Sequence changes in a minibinder against a peptidyl-prolyl cis-trans isomerase

The target is a peptidyl-prolyl cis-trans isomerase from Gammaproteobacteria.

Target sequence: MDQQKIGPRSRVTFHFSLATTDGTEIASTFGDSPTTVTLGDGSLNEGLEHALYGLTSGEEQTLTLTPSQAFGPRDEGKTRRLPRSDFPAGMELAEGLVIAFETPGGEEVAGIVLALEEEEVEIDFNHPLAGQEVVFRVRILDVGPPPDDATGE

Starting binder: QKFFDEEFMAKFEKMSDEELLKMKEIIFNILKNSGIMPRPLLKDDEELSEKFAELFKKMSKREKRIFYYLFYRILKSIFPKR

Structure prediction before any mutation:
């Protein structure tokens, strides 16, 4: 058990925390129940999976992941310049403001005001962690084969 | 993939104000770390936290939903299947 190294199809039970580099804790299982995932089945972010590879039960690791290793770079195609007329006349706009927008399909999405210009407002629709490094801390509790399907390979 | 499906709305409707405020604070700090949020006018985080709580009380439930949505996107990026 303790000698089994995490690989592409491992079933892993672990504690983790994820934080920004300035120390904002985004999510944590420490102080609560650990989580269990089977790697390669889409249940865990691929970059976070790769950070687990090679670890064994009882190991603890803290890594700072680049955007490419975690949530991706910022996508300039996800910024938009919208006319001020698209916004209610009474709305106070400011850089950093989080605004709800409605898509043509009726879905609600969030945008962040990047810049205010005389006739336009630049809005960012990127994922909040796009372009950011994150600190990924893990403690491995158990490593095993995939559930029920381990013998079927 | 629809972000406002029945599952999303059911979870949102069960969120307490305390949970939503925590999500708002997390989102604000994430955006501050990215450099796209204005610096707070307050001198320290304790003052900022109290200011957030006061402003949050004035928001409608619908306005609070956007912070749950942003946090939900982050969680889905960590655990795509849940």
């Amino acid at each position: 058990m303790d000698q089994q190294k995490i690989g592409p199809r491992s079933r892993v039970t672990f504690h983790f925390s994820l934080a920004t580099t300035d120390g904002t804790e985004i999510a944590s299982t420490f102080g609560d129940s650990p989580t269990t995932v089977t790697l390669g089945d889409g249940s865990l972010n691929e970059g976070l999976e790769h950070a687990l590879y090679g670890l064994t039960s009882g190991e603890e690791q803290t890594l700072t992941l680049t955007p490419s290793q975690a949530f991706g770079p910022r996508d300039e195609g996800k910024t938009r310049r919208l006319p001020r007329s698209d916004f209610p006349a009474g709305m106070e706009l400011a850089e950093g403001l989080v605004i709800a927008f409605e898509t043509p399909g009726g879905e609600e999405v969030a945008g962040i005001v990047l810049a205010l210009e005389e006739e336009e407002v630049e809005i960012d629709f990127n994922h909040p962690l796009a372009g950011q490094e994150v600190v990924f801390r893990v403690r491995i509790l158990d490593v095993g084969p995939p559930p029920d399907d381990a013998t079927g390979e | 993939q629809k972000f406002f499906d029945e599952e999303f709305m059911a979870k949102f409707e069960k969120m307490s104000d305390e949970e939503l405020l925590k999500m708002k604070e997390i989102i604000f700090n994430i955006l501050k770390n990215s450099g796209i949020m204005p610096r707070p006018l307050l001198k320290d985080d304790e003052e900022l936290s109290e200011k957030f709580a006061e402003l949050f009380k004035k928001m409608s439930k619908r306005e609070k939903r956007i912070f749950y949505y942003l946090f939900y996107r982050i969680l889905k990026s960590i655990f795509p299947k849940r």

All structures and outcomes are computed rather than measured, with differences in binding reflecting how a prediction model rates each variant's interface.

1. The first trial changes the binder's K to G at position 2, I to V at 30, R to Y at 62 and P to Y at 80. On the target, K2 grazes E107, I30 rests against I26, P128 and L129, R62 pairs with E108, and P80 touches L44. The variant scores far below the start and is dropped. It has no reliable placement, so the cause is unclear.

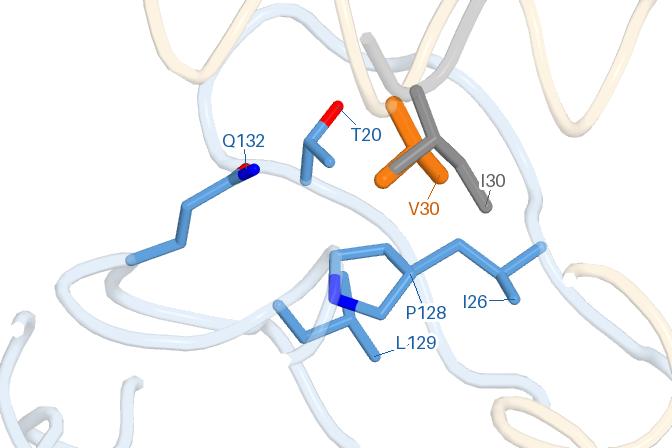
I to V at position 30 near target I26, P128 and L129, with the old side chain gray, the new orange and target residues blue. Only one of the repeated predictions is pictured each time, with dashes for its possible hydrogen bonds; some don't hold up in repeat predictions, and the text doesn't count them.

2. Next come P to N at position 38, L to T at 70, I to V at 74 and S to P at 77. The old residues contact target E95, V98, P128 and H127, respectively. This is a far poorer predicted binder, and the model cannot place it confidently. Smaller side chains may weaken the fourth helix's packing, and proline may distort that helix.

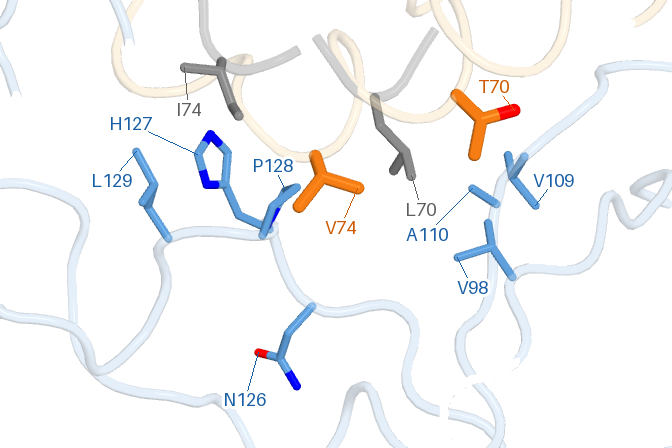
I to V at position 74 and L to T at 70, overlaid on the earlier pose near target V98 and P128.

3. The changes are M to W at position 37, R to L at 65 and 73, and F to I at 79. M37 touches target G96, R65 pairs with E108, R73 grazes H127, and F79 lies against F16, V37 and L44. The result scores far below the start. W37 reaches more of the target, but the salt bridge disappears and I79 retains only F16, perhaps underfilling that hydrophobic site.

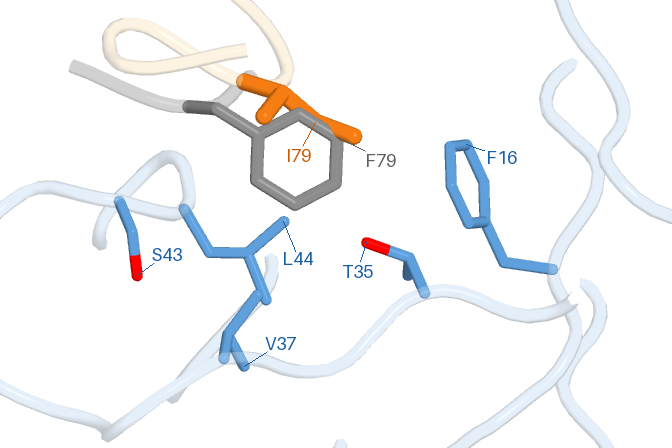
F to I at position 79 near target F16, V37 and L44.

4. This trial combines L to M at position 31, F to Y at 67, Y to M at 69 and K to G at 81. On the target, L31 touches I112, F67 V98, Y69 V109 and A110, and K81 G42 and S43. The variant scores above the start and becomes the best design so far. M31 adds P128, Y67 keeps V98, M69 shifts to E108, and G81 forms a backbone hydrogen bond with G42. Flexible methionine and glycine may fit more easily, though no change is isolated.

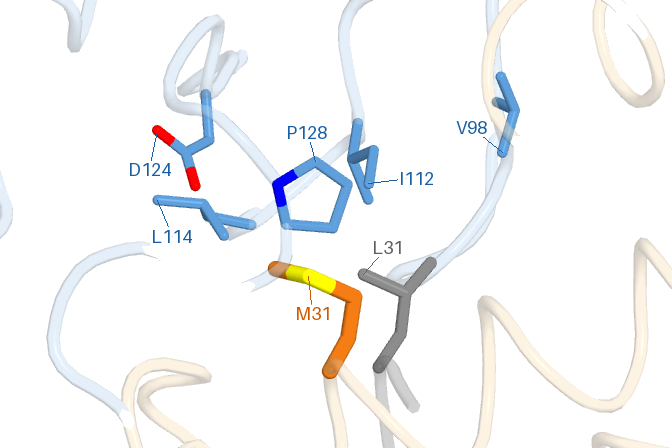
L to M at position 31 near target I112 and P128.

5. The new design receives I to L at position 30, R to V at 39, S to G at 77 and F to Y at 79. I30 contacts target P128 and L129, R39 has no steady partner, S77 hydrogen-bonds to H127, and F79 meets F16 and L44. It becomes a far poorer predicted binder, with no dependable pose. Glycine removes a bonding hydroxyl and tyrosine brings one into a nonpolar site; either could be costly.

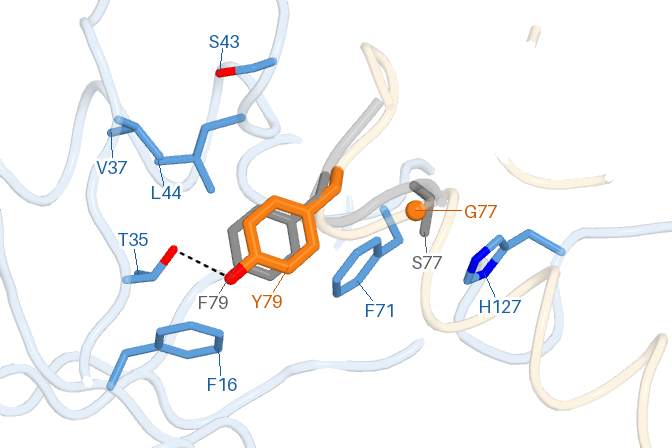
F to Y at position 79 and S to G at 77 near target F16, L44 and H127.

6. The changes are F to L at position 52, which lies against target A94, G96 and L97, and I to V at 66, against V98, A100 and A110. A better predicted binder results, and both are carried forward. L52 keeps G96 and L97, V66 keeps V98 and A100, and the binder's L55 gains L97. Smaller hydrophobic residues may let the third and fourth helices settle better onto this strand.

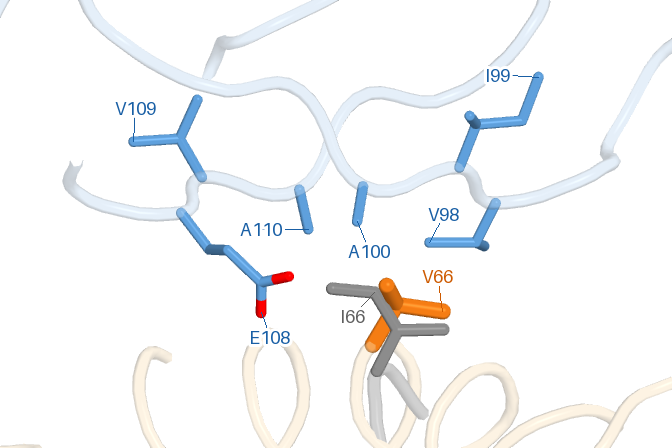
I to V at position 66 near target V98, A100 and A110.

7. Here the binder takes K to A at position 24, which has no stable contact, and N to Q at 33, which touches target T20 and D22 and hydrogen-bonds to T21 and Q132. It scores below the best design so far. Q33 keeps T21 and D22 but loses T20 and Q132, although either change could be responsible.

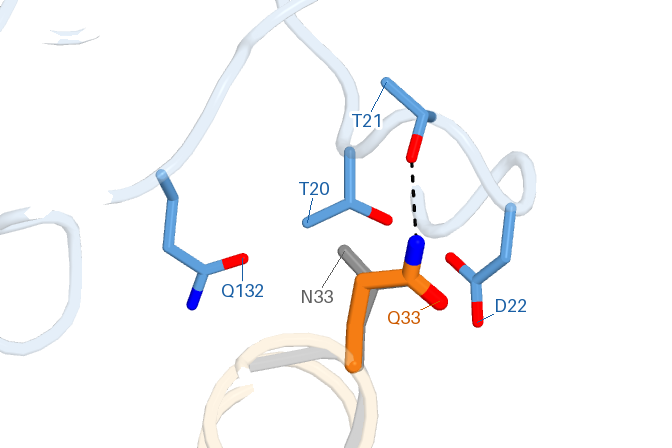
N to Q at position 33 near target T21, D22 and Q132.

8. This trial makes L to K at position 52, R to Q at 62, R to L at 65 and Y to D at 67. L52 covers target G96 and L97, R62 is now unpaired, R65 pairs with E108, and Y67 rests on V98. The variant is a poorer predicted binder. K52, Q62 and L65 hold no steady contact, and D67 only brushes V98. Charges probably suit the nonpolar L97 and V98 badly.

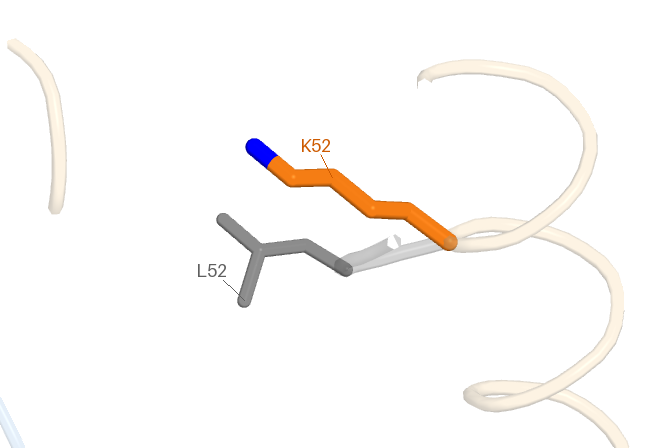
L to K at position 52, with the old binder overlaid on the new pose and no target residue close enough to draw.

9. The changes are L to E at position 52, R to F at 62, L to Y at 70 and F to M at 71. L52 meets target G96 and L97, R62 has no partner, L70 contacts V98, A110 and I112, and F71 grazes I26. The combination scores below the best design so far. E52 loses its contacts, suggesting that neither charge suits this position. Y70 trades V98 and A110 for P128, perhaps because of its bulk.

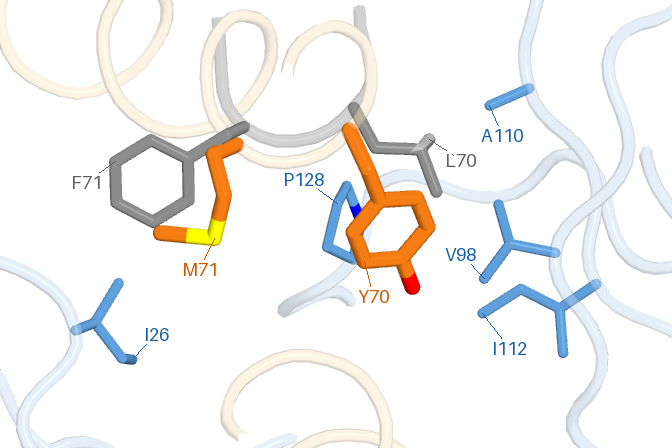
L to Y at position 70 and F to M at 71 near target I26, I112 and P128.

10. Next are Q to S at position 1, which skims target E107, and R to K at 39, which has no lasting contact. The variant scores about level with the best design so far and is not kept. Both loop positions stay peripheral, which probably explains the tolerance.

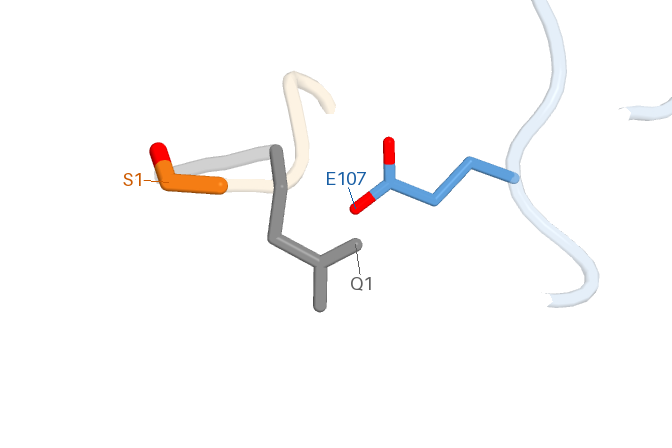
Q to S at position 1 near target E107.

11. The binder receives N to H at position 33, L to M at 55, I to M at 78 and F to L at 79. On the target, N33 bonds to T21 and Q132, L55 touches E92 and L97, I78 meets L18 and F71, and F79 meets F16 and L44. A far poorer predicted binder emerges, in a different pose. H33 and L79 lose contact, M55 moves to target K78 and H127, and M78 to L97. The original pose may depend on the shapes of I78 and F79.

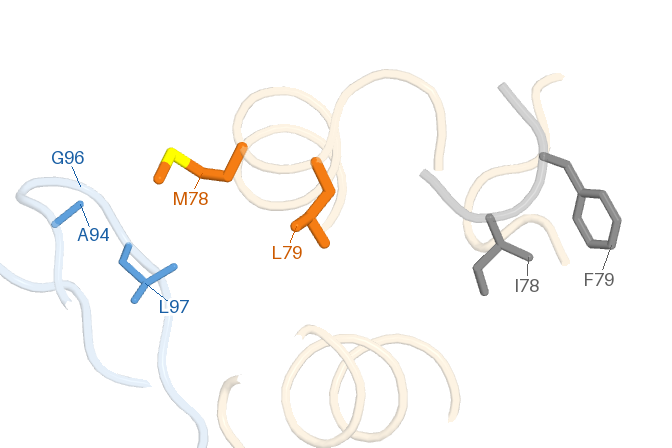
I to M at position 78 and F to L at 79 near target G96 and L97, with the old binder overlaid on the new pose.

12. This trial pairs M to E at position 9, which has no steady contact, with N to Q at 33, the residue bonded to target T21 and Q132. The score is essentially unchanged, and neither is kept. Q33 touches only D22, while the binder's R39 gains a salt bridge with target E95. Glutamine alone therefore seems insufficient to explain trial 7.

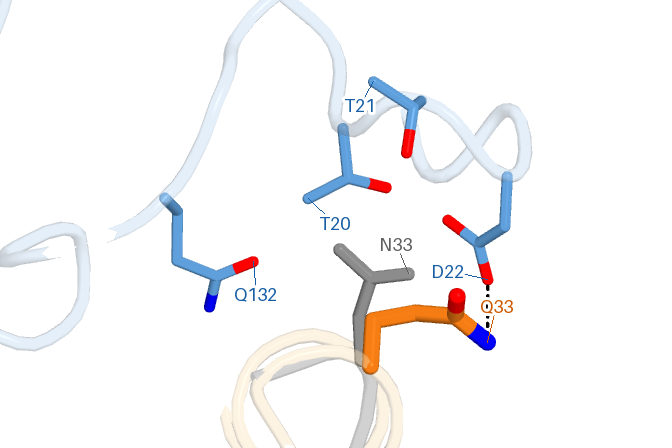
N to Q at position 33 near target T20, D22 and Q132.

13. The changes are I to H at position 26, N to Y at 29, R to H at 73 and P to N at 80. On the target, I26 grazes residues 24 to 26, N29 touches T24, R73 hydrogen-bonds to the F125 and N126 backbone, and P80 rests on L44 and N45. This variant scores far below the best design so far. H26 bonds to the E25 backbone, but the other three barely reach the target, and binder I30 leaves P128 and L129. Histidine may be too short to replace arginine.

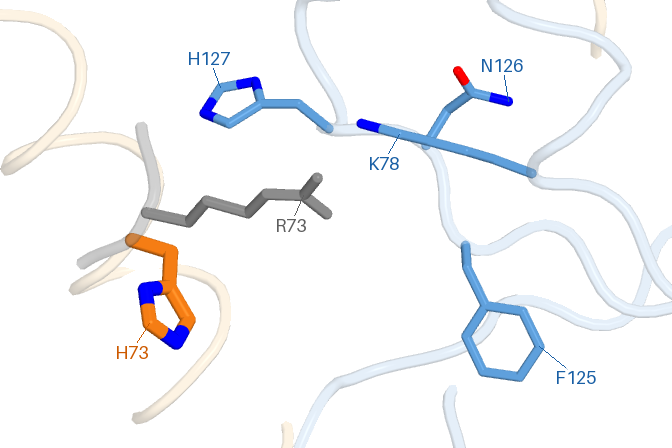
R to H at position 73 near target F125, N126 and H127.

14. Next come N to L at position 29, I to L at 30, L to I at 42 and R to L at 65. N29 touches target T24, I30 meets I26, P128 and L129, L42 is unpaired, and R65 pairs with E108. The variant is a comparable predicted binder and is set aside. L29 keeps T24, and L30 keeps I26 and L129. The salt bridge goes, so it appears dispensable, and leucine at 30 is unlikely to explain trial 5 alone.

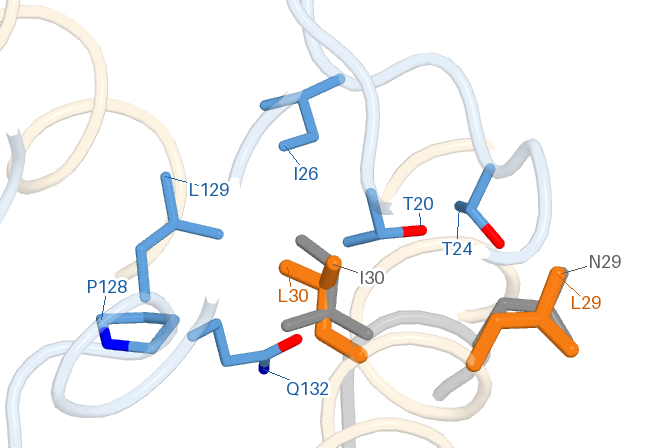
I to L at position 30 and N to L at 29 near target T24, I26 and L129.

15. This trial makes N to L at position 29, L to K at 42, L to H at 52 and R to K at 65. N29 touches target T24, L42 has no partner, L52 covers G96 and L97, and R65 pairs with E108. It scores about the same as the best design so far, which stays. K65 preserves the salt bridge. H52 keeps G96 and bonds to the E95 backbone, possibly offsetting the loss of L97.

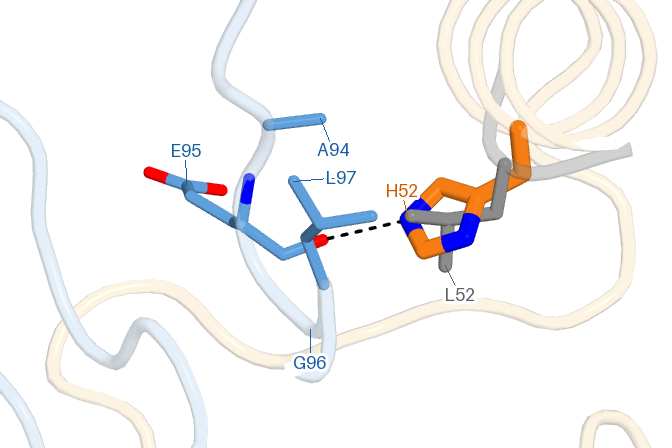
L to H at position 52 near target E95, G96 and L97.

16. The changes are M to I at position 37, P to K at 40, K to L at 58 and R to Q at 65. M37 touches target E95, P40 is unpaired, and K58 and R65 form salt bridges with E92 and E108. The score hardly moves, and none is kept. I37 retains E95, and both bridges vanish while K40 gains one with target E117. These charge pairs may matter little or offset one another.

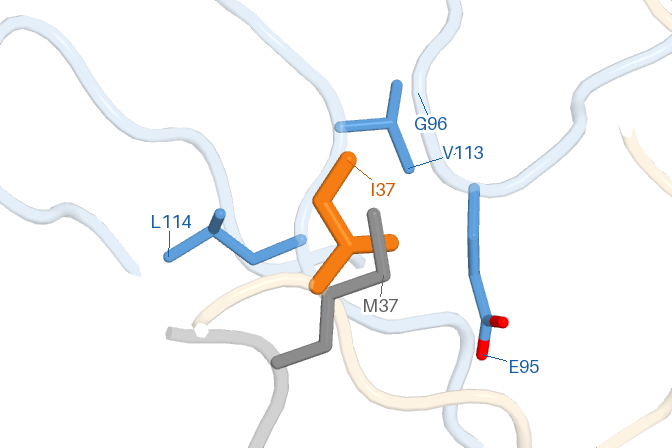
M to I at position 37 near target E95, G96 and L114.

The best design overall comes from trial 6 and includes the changes of trial 4. It scores far above the start, with a confidently predicted interface.

Final binder: QKFFDEEFMAKFEKMSDEELLKMKEIIFNIMKNSGIMPRPLLKDDEELSEKLAELFKKMSKREKRVYYMLFYRILKSIFPGR

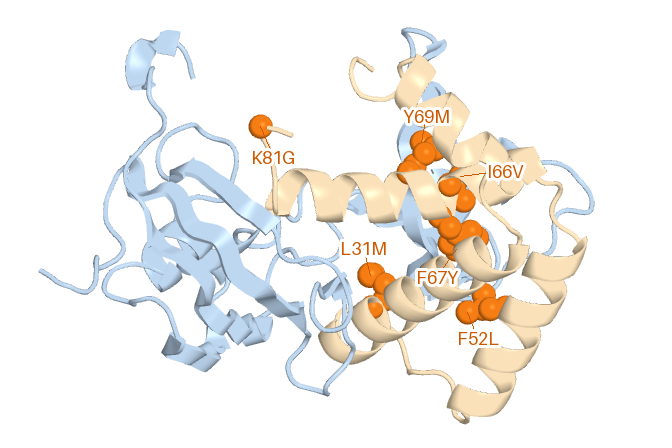
The final complex, with the target pale blue, the binder pale orange and side chains differing from the start as orange spheres.

The predictions favor a mainly hydrophobic interface, although changes were always tested in groups. They favor binder L52 and V66, with Y67 and L70, along the target's G96 to A100 strand, M31 against I112, and isoleucine or leucine at 30 near I26 and L129. Toward the binder's end, I74 on target P128, I78 on L18 and F71, and F79 on F16 and L44 appear worth preserving. So do the hydrogen bonds from binder R73, S77 and G81 to target F125 and N126, H127, and G42, respectively. The salt bridges to target E92 and E108 seem optional. The predictions argue against charged residues at binder positions 52 and 67, threonine or tyrosine at 70, and replacing S77 or F79, since every variant that did so scored far lower.